Target, a DUF2267 domain-containing protein from Streptomyces: MRLDEFLTLVRDRGEYHSEDEAEQVSRAVLWVVASRVGPEEATALASDLPAPLAEALRLERGRPESFGRDEFLQRVAQQTGARPRTAEWDAGAVLSTLTEAVPGERVDRLLTHLPTDCADLFGRTAGR

Starting nanobody, numbered sequentially along the chain: EVQLVESGGGLVQAGGSLRLSCVASGIDISNAIMAWYRQPPGNERDWVATINFRGTNYADSVKGRFTVSRDNAKNTLYLQMNSLEPEDTATYYCWDPIRFIWGQGTLVTVSS

The two are predicted to dock like this:
Amino acid sequence: MRLDEFLTLVRDRGEYHSEDEAEQVSRAVLWVVASRVGPEEATALASDLPAPLAEALRLERGRPESFGRDEFLQRVAQQTGARPRTAEWDAGAVLSTLTEAVPGERVDRLLTHLPTDCADLFGRTAGR
Amino acid sequence: EVQLVESGGGLVQAGGSLRLSCVASGIDISNAIMAWYRQPPGNERDWVATINFRGTNYADSVKGRFTVSRDNAKNTLYLQMNSLEPEDTATYYCWDPIRFIWGQGTLVTVSS
């Protein structure tokens, strides 16, 4: 998926005012994903994404951290300067777009490294 | 080339104030998500504050004492630090999450 296509979807889903806002939110959410899944999975995901989004995933941050869904959303809120409810909306807009941008096997691998209750952020319901 | 250059660090007594600056070049920060991090001696980098197109967010340890702002004409991010405590002693870094660029840092030492 090209960057402009990705950002158009994120802008529409997040109801942002510009593609610049959508890009900033996308990068912030991906940065938090990288901190949770660790450098190996973040590098693999980066290979499936356009350069500006891939750069978010390649940031050096030390050891991967183990945290749940609430902490995931709190970190998204911290990165975006948002309240937790807004962070859930932002994460949903980005992660549901990610499922369309990368191979399904990539999404499945990410979900094995995330808390089980994070599937709804990807636009996934019970099943697949 | 994008660069972030921090300045304004130094030695200050507890209860004092400092204003840190982060001058950006090669990127327009007027609507950017920008952040401040700090690394206390012998510890990992900790998040301090973020500013974006919707507002600001602060770590609990600095709320009410620190304020992030920017001057778009100077392409500069600021961190106003008031009521400084010895525990605020750290190297402070400006961070650009879009470009994944850290500044080189500026040392703040708060003496008791």

Every structure here is a computed model of the complex, and every binding outcome is a prediction from those models rather than a measurement.

## Variant 1: Phe53Leu

Problem: What does Phe53Leu, in the nanobody's CDR2 loop, do to the starting design?

Solution: It is predicted to impair binding severely. Phe53 rests against target Glu21 and Val25, and with leucine the model finds no reliable docking position. Leucine is also hydrophobic, so the ring's size or flat shape probably matters. The starting design remains the baseline.

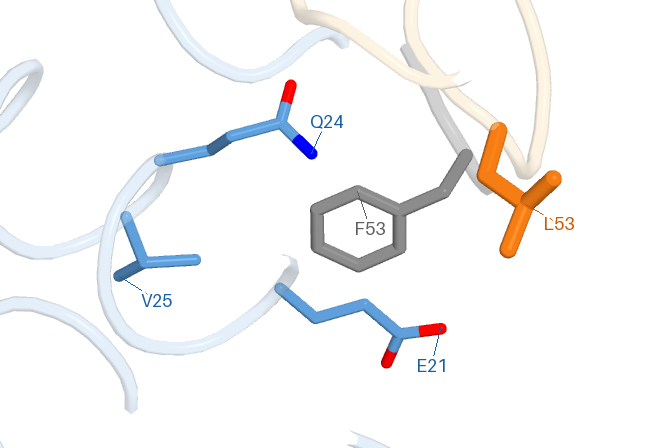
Phe53Leu overlaid on the earlier pose near target Glu21, Gln24 and Val25, with the old side chain gray, the new one orange and target residues blue. Each close-up shows one of several predicted models, with close polar atoms joined by dashes; only those that persist from model to model count as bonds in the text.

## Variant 2: Thr50Tyr/Asn57Phe

Problem: How does CDR2 respond to the aromatic pair Thr50Tyr/Asn57Phe?

Solution: The pair is expected to hurt badly and is dropped. Binder Thr50 hydrogen-bonds to the backbone of target Gln78, and binder Asn57 lies against target Gly81. The variant has no dependable pose. Rings may be too bulky so near the target's backbone, though either mutation could be responsible.

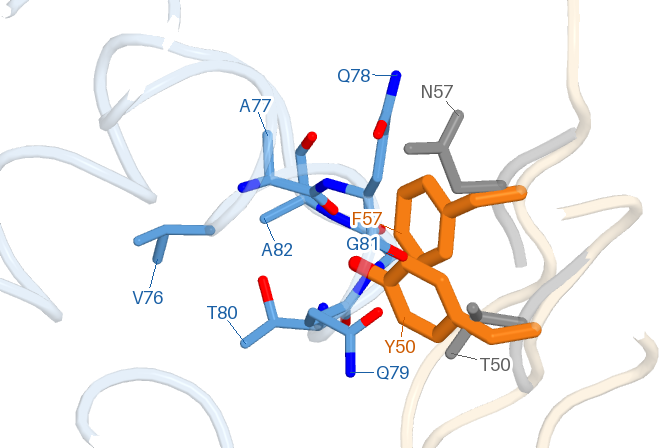
Thr50Tyr/Asn57Phe overlaid on the earlier pose beside target Val76 through Ala82.

## Variant 3: Ala32Lys

Problem: What happens when Ala32Lys adds a positive charge to CDR1?

Solution: This variant comes out ahead in the prediction. Alanine only grazes target Gln24, whereas lysine's long, flexible side chain reaches target Asp20 and forms a salt bridge, a likely source of the gain. Lys32 joins the baseline.

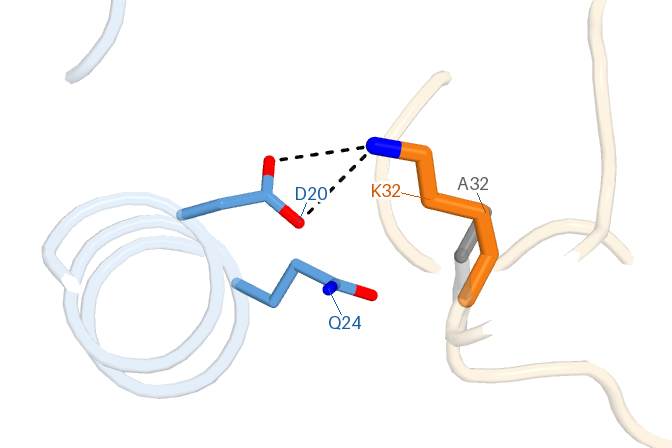
Ala32Lys with target Asp20 and Gln24.

## Variant 4: Pro97Val

Problem: What follows from Pro97Val in CDR3?

Solution: It is expected to enhance affinity and is kept. Proline just brushes target Gln79, and valine does little more, lightly touching target Ala28 as well.

The larger changes are elsewhere. Binder Trp95 now packs against target Trp31, and binder Phe100 against target Arg27. Binder Arg54 switches its salt bridge from target Asp90 to Glu21, while binder Asn52 stops packing on target Thr80. Removing proline's backbone constraint may let the nanobody settle differently.

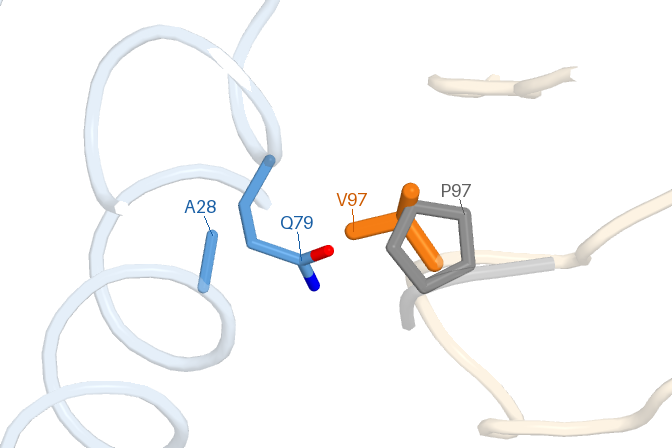
Pro97Val with target Ala28 and Gln79.

## Variant 5: Ile98Val

Problem: Does trimming a methyl group from CDR3 with Ile98Val matter?

Solution: Predicted binding is essentially unchanged. Valine keeps the packing on target Gln24 and the backbone hydrogen bond to target Arg27, but no longer packs against that arginine. The extra methyl seems to contribute little. The baseline retains Ile98.

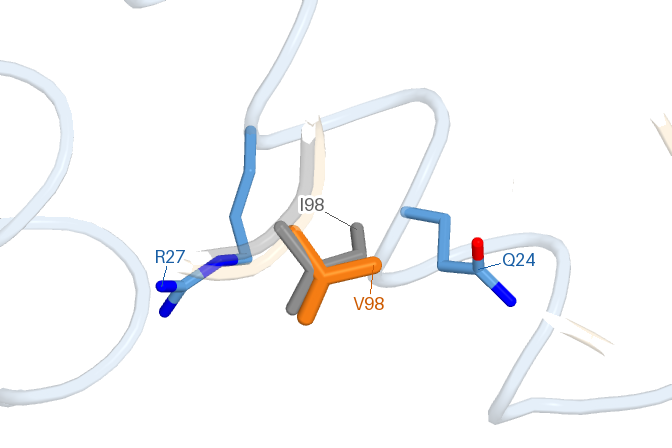
Ile98Val with target Gln24 and Arg27.

## Variant 6: Phe100Asp

Problem: How does Phe100Asp, an acid in place of a CDR3 ring, fare?

Solution: It falls far behind in the prediction and is discarded. Phenylalanine packs against target Arg27, Trp31, Ala56 and Leu59. Aspartate gives that up and puts a negative charge near target Glu60, so repulsion probably compounds the lost packing. Other contacts shift too, with binder Arg54 leaving target Glu21 for Asp90.

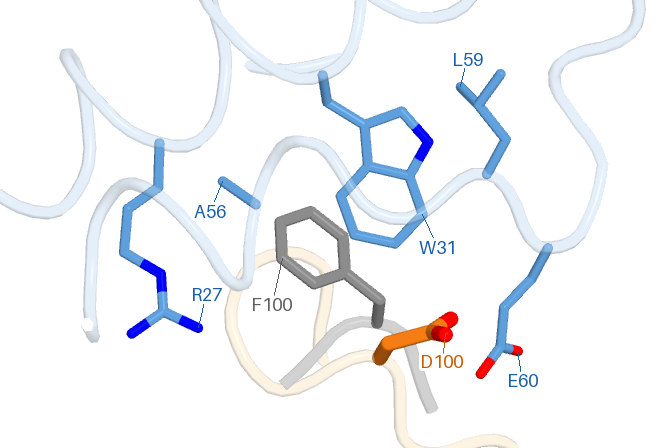
Phe100Asp with target Arg27, Trp31, Ala56, Leu59 and Glu60.

## Variant 7: Ile33Phe/Phe53Trp

Problem: What comes of enlarging side chains in CDR1 and CDR2 with Ile33Phe/Phe53Trp?

Solution: Affinity is expected to drop sharply, so neither mutation is kept. Binder Ile33 sits against target Gln24 and Thr80, and binder Phe53 against target Glu21 and the same Gln24. The variant cannot be placed with confidence. Crowding around Gln24 is plausible, but the two effects cannot be separated.

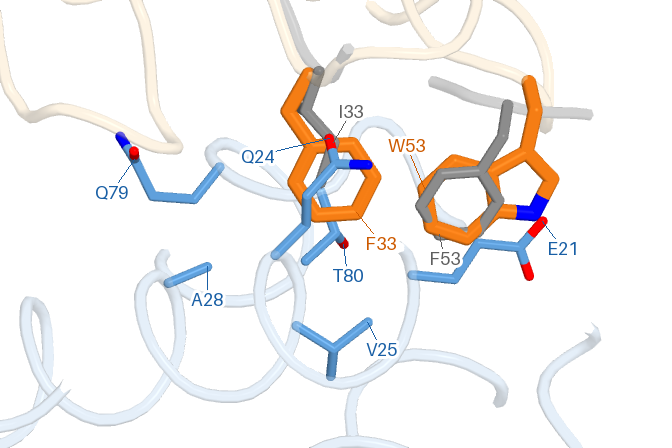
Ile33Phe/Phe53Trp with target Glu21, Gln24, Val25, Ala28, Gln79 and Thr80.

## Variant 8: Arg54Leu/Trp95Lys

Problem: What if Arg54Leu/Trp95Lys removes a charge from CDR2 and adds one to CDR3?

Solution: The combination is predicted to impair binding heavily, and the baseline stands. Binder Arg54 hydrogen-bonds to target His17 and pairs with target Glu21, neither of which a leucine side chain can do. Lysine, in turn, lacks the broad ring that binder Trp95 lays on target Trp31. Either loss might explain why no convincing complex emerges.

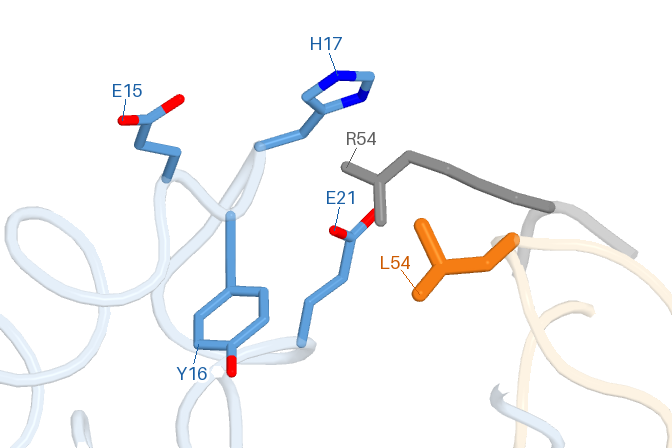
Arg54Leu overlaid on the earlier pose near target Glu15, Tyr16, His17 and Glu21.

## Variant 9: Phe53His

Problem: How does a different ring behave in CDR2, with Phe53His?

Solution: It is expected to hurt a great deal and is set aside. Phenylalanine packs on target Glu21 and Gln24, while histidine leaves the docking uncertain. Its ring is smaller and more polar, suggesting that flatness alone is insufficient here.

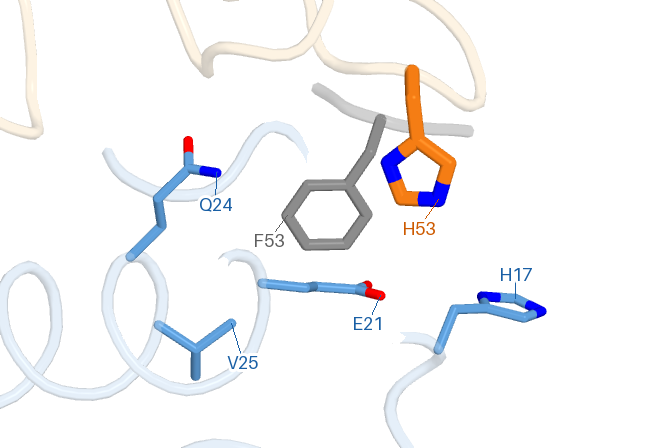
Phe53His with target His17, Glu21, Gln24 and Val25.

## Variant 10: Ile33Leu

Problem: What does moving a side-chain branch in CDR1 with Ile33Leu do?

Solution: Binding is predicted to improve, and Leu33 enters the baseline. Both isomers pack on target Gln24 and Thr80 and make a backbone hydrogen bond to that glutamine, so their own contacts do not explain the difference. Binder Val97 now packs against target Gln79, hinting at a snugger fit nearby.

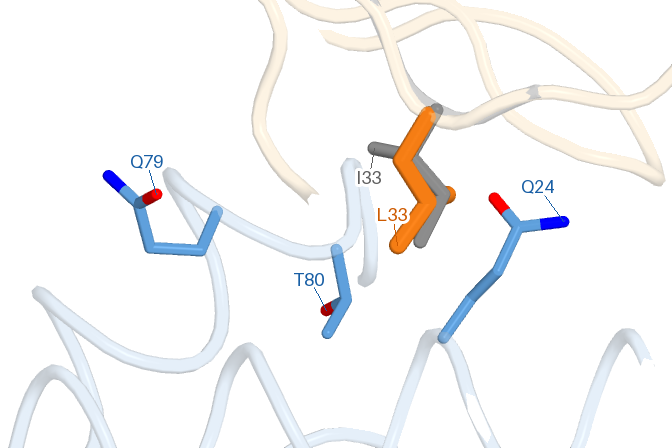
Ile33Leu with target Gln24, Gln79 and Thr80.

## Variant 11: Val97Thr

Problem: What is the effect of Val97Thr, which swaps a methyl for a hydroxyl in CDR3?

Solution: The mutation is expected to reduce affinity. Valine packs against target Gln79, but threonine, despite its similar shape, hardly reaches it. The hydroxyl may give up nonpolar contact without finding a compensating partner. Val97 stays.

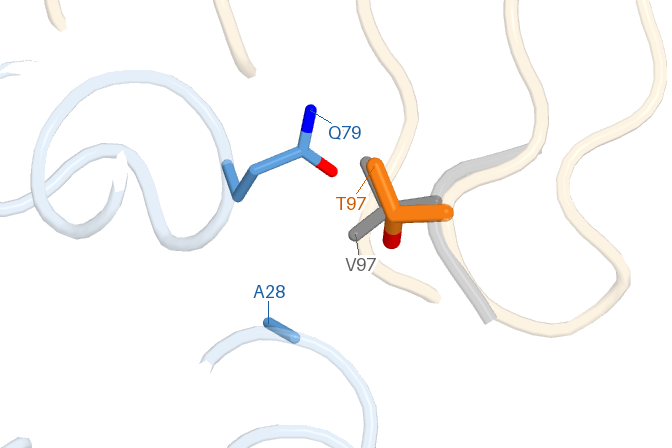
Val97Thr with target Ala28 and Gln79.

## Variant 12: Ile98Val/Phe100Gln

Problem: How do the CDR3 mutations Ile98Val/Phe100Gln work out together?

Solution: They are expected to help, and both pass into the baseline. Binder Val98 preserves isoleucine's contacts with target Gln24 and Arg27. Binder Gln100 gives up the ring's packing on target Arg27 and Ala56, but still lies against target Trp31 and Leu59 and adds a hydrogen bond to the tryptophan. Meanwhile, binder Lys32 loses its salt bridge to target Asp20.

Ile98Val alone made little predicted difference earlier, which points toward glutamine, although Phe100Gln is not tested alone. Unlike aspartate, it offers polarity without a negative charge near target Glu60.

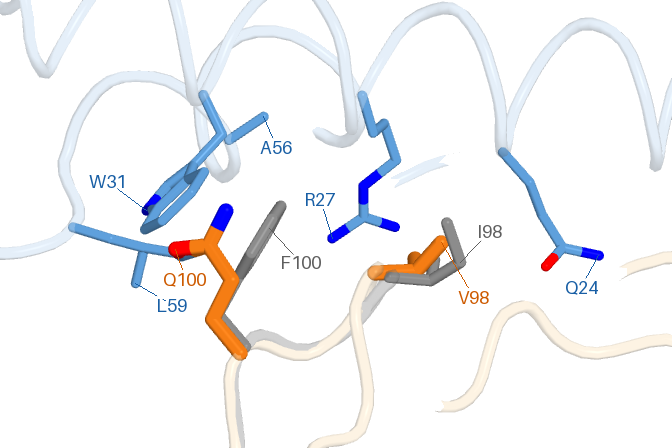
Ile98Val/Phe100Gln with target Gln24, Arg27, Trp31, Ala56 and Leu59.

## Variant 13: Phe53Lys/Arg54Lys

Problem: What do adjacent lysines in CDR2, Phe53Lys/Arg54Lys, bring?

Solution: The prediction puts them far behind, and the baseline is unchanged. Binder Phe53 covers target Glu21, Gln24 and Val25, while binder Arg54 engages target His17 and Glu21. With lysines, no trustworthy pose is found. Positive charge near the glutamate apparently cannot substitute for the shapes of the original pair.

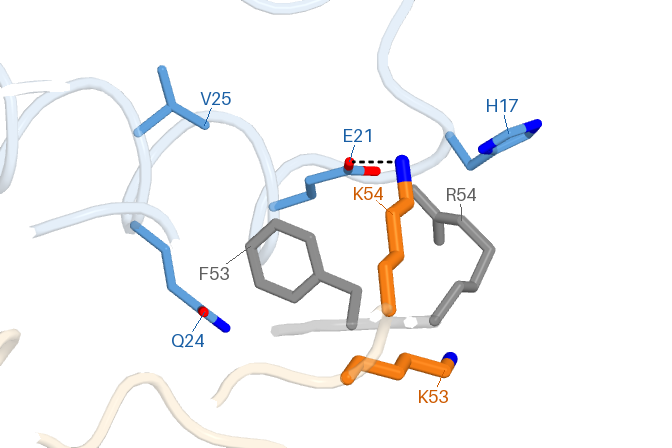
Phe53Lys/Arg54Lys with target His17, Glu21, Gln24 and Val25.

## Variant 14: Leu33Ile

Problem: With CDR3 now altered, what does the reversion Leu33Ile do?

Solution: It is predicted to impair binding, so Leu33 remains. Contacts with target Gln24 and Thr80 are again the same, but the binder's framework residue Trp47 loses a hydrogen bond to the backbone of target Gln78. Branching at position 33 may affect how the wider surface seats.

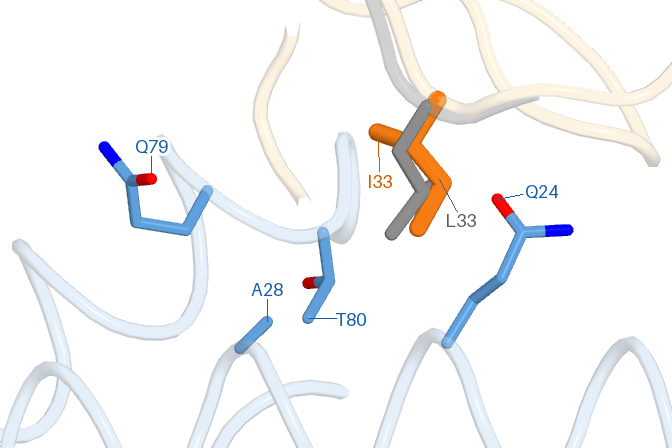
Leu33Ile with target Gln24, Ala28, Gln79 and Thr80.

## Variant 15: Leu33Tyr/Phe53Leu

Problem: What happens when Leu33Tyr/Phe53Leu adds a ring to CDR1 and removes one from CDR2?

Solution: A large loss of affinity is expected, and the variant is dropped. Binder Tyr33 keeps leucine's contacts and adds a hydrogen bond to target Glu21, and binder Asn31 and Lys32 gain polar links to target Asp20. However, binder Leu53 packs only on target Glu21, leaving Gln24 and Val25, and binder Val97 no longer packs on target Gln79. The added polar contacts seem unable to offset the lost packing.

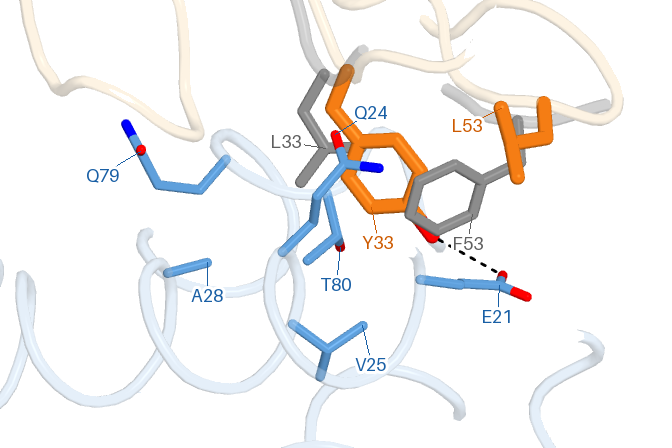
Leu33Tyr/Phe53Leu with target Glu21, Gln24, Val25, Ala28, Gln79 and Thr80.

## Variant 16: Asn52Ile

Problem: How does the hydrophobic mutation Asn52Ile affect CDR2?

Solution: It is expected to hurt severely, so Asn52 is retained. Asparagine hydrogen-bonds to the backbone of target Thr80 and Gly81, where a helix gives way to a loop. Isoleucine's side chain cannot make such bonds, which probably explains why the model settles on no clear pose.

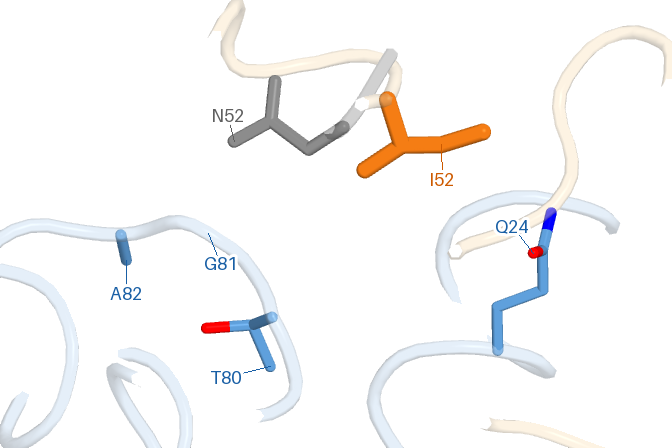
Asn52Ile with target Gln24, Thr80, Gly81 and Ala82.

## Variant 17: Phe53Leu/Arg54Lys

Problem: What results from Phe53Leu/Arg54Lys, which keeps a hydrophobic residue beside a basic one in CDR2?

Solution: This variant comes out far behind in the prediction and is not kept. The baseline's grip on target His17, Glu21, Gln24 and Val25 gives way to an unreliable pose. Phe53Leu alone carried a large predicted penalty earlier, so this says little about lysine at binder position 54.

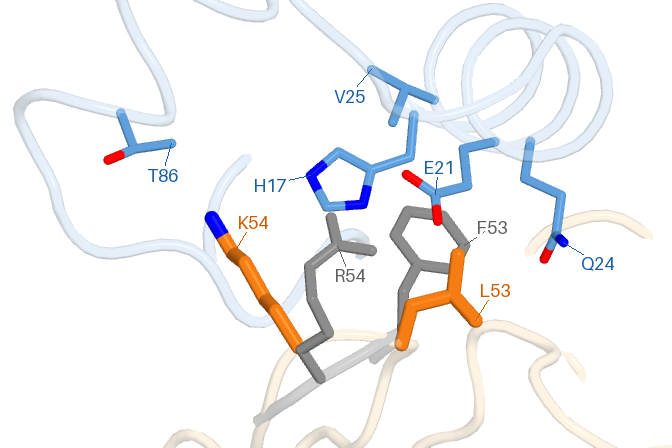
Phe53Leu/Arg54Lys overlaid on the earlier pose near target His17, Glu21, Gln24, Val25 and Thr86.

## Variant 18: Leu33Met/Phe53Pro

Problem: How does the nanobody fare with Leu33Met/Phe53Pro?

Solution: Binding is predicted to suffer greatly, and the baseline holds. Binder Met33 reproduces leucine's contacts, but binder Pro53 makes no lasting contact with the target. Its neighbors Asn52 and Arg54 lose hydrogen bonds to target Gly81 and His17, respectively. Proline may distort CDR2, though its effect is not isolated.

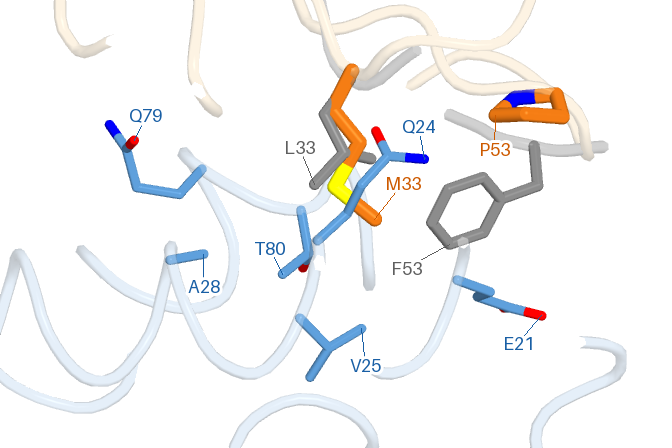
Leu33Met/Phe53Pro with target Glu21, Gln24, Val25, Ala28, Gln79 and Thr80.

## Variant 19: Phe53His

Problem: What does Phe53His do on the current baseline?

Solution: It is again expected to reduce affinity steeply. Phenylalanine's packing on target Glu21, Gln24 and Val25 is replaced by no credible docking arrangement. The intervening mutations do not appear to ease the need for a large nonpolar ring, and Phe53 stays.

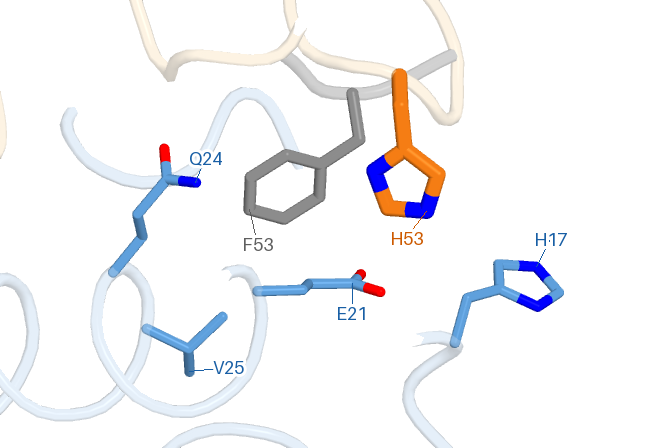
Phe53His with target His17, Glu21, Gln24 and Val25.

## The resulting design

The best design is variant 12, which carries Ala32Lys/Ile33Leu/Pro97Val/Ile98Val/Phe100Gln. It is predicted to bind far better than the starting nanobody, with a confidently modeled interface.

Final sequence: EVQLVESGGGLVQAGGSLRLSCVASGIDISNKLMAWYRQPPGNERDWVATINFRGTNYADSVKGRFTVSRDNAKNTLYLQMNSLEPEDTATYYCWDVVRQIWGQGTLVTVSS

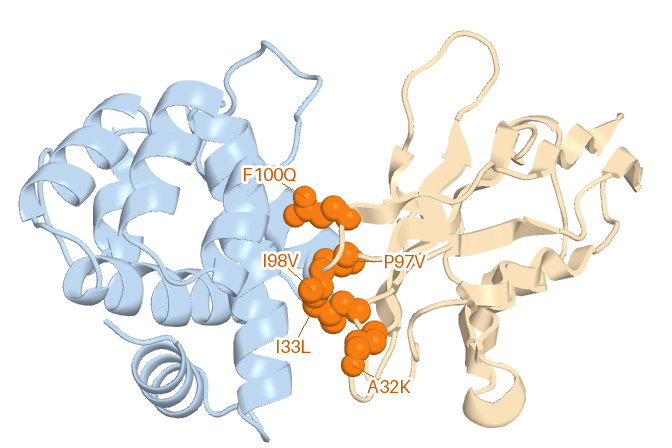
The final complex, with the target pale blue, the binder pale orange and side chains that differ from the start as orange spheres.

## What this target wants

The predictions favor conserving the binder's CDR2. Position 53 needs a large nonpolar ring against target Glu21, Gln24 and Val25, and every variant replacing phenylalanine falls far behind. Position 52 needs a side chain that hydrogen-bonds to the backbone of target Thr80 and Gly81. Binder Arg54, Thr50 and Asn57, along with Trp95 in CDR3, also look worth keeping, although they are only changed in pairs.

Elsewhere, the predictions favor moderate side chains on the binder: leucine at 33 against target Gln24 and Thr80, valine at 97 against target Ala28 and Gln79, and valine or isoleucine at 98 beside target Gln24 and Arg27. Neutral glutamine at 100, paired with Val98, suits target Trp31. Lysine at binder position 32 is favored when introduced, though its salt bridge does not persist. Framework residues Tyr37 and Trp47 add hydrogen bonds to target Gln79 and Gln78.

The models argue against an acid at binder position 100 near target Glu60, proline or threonine at 97, paired rings at 50 and 57, and trading the packing of Phe53 for extra polar contacts.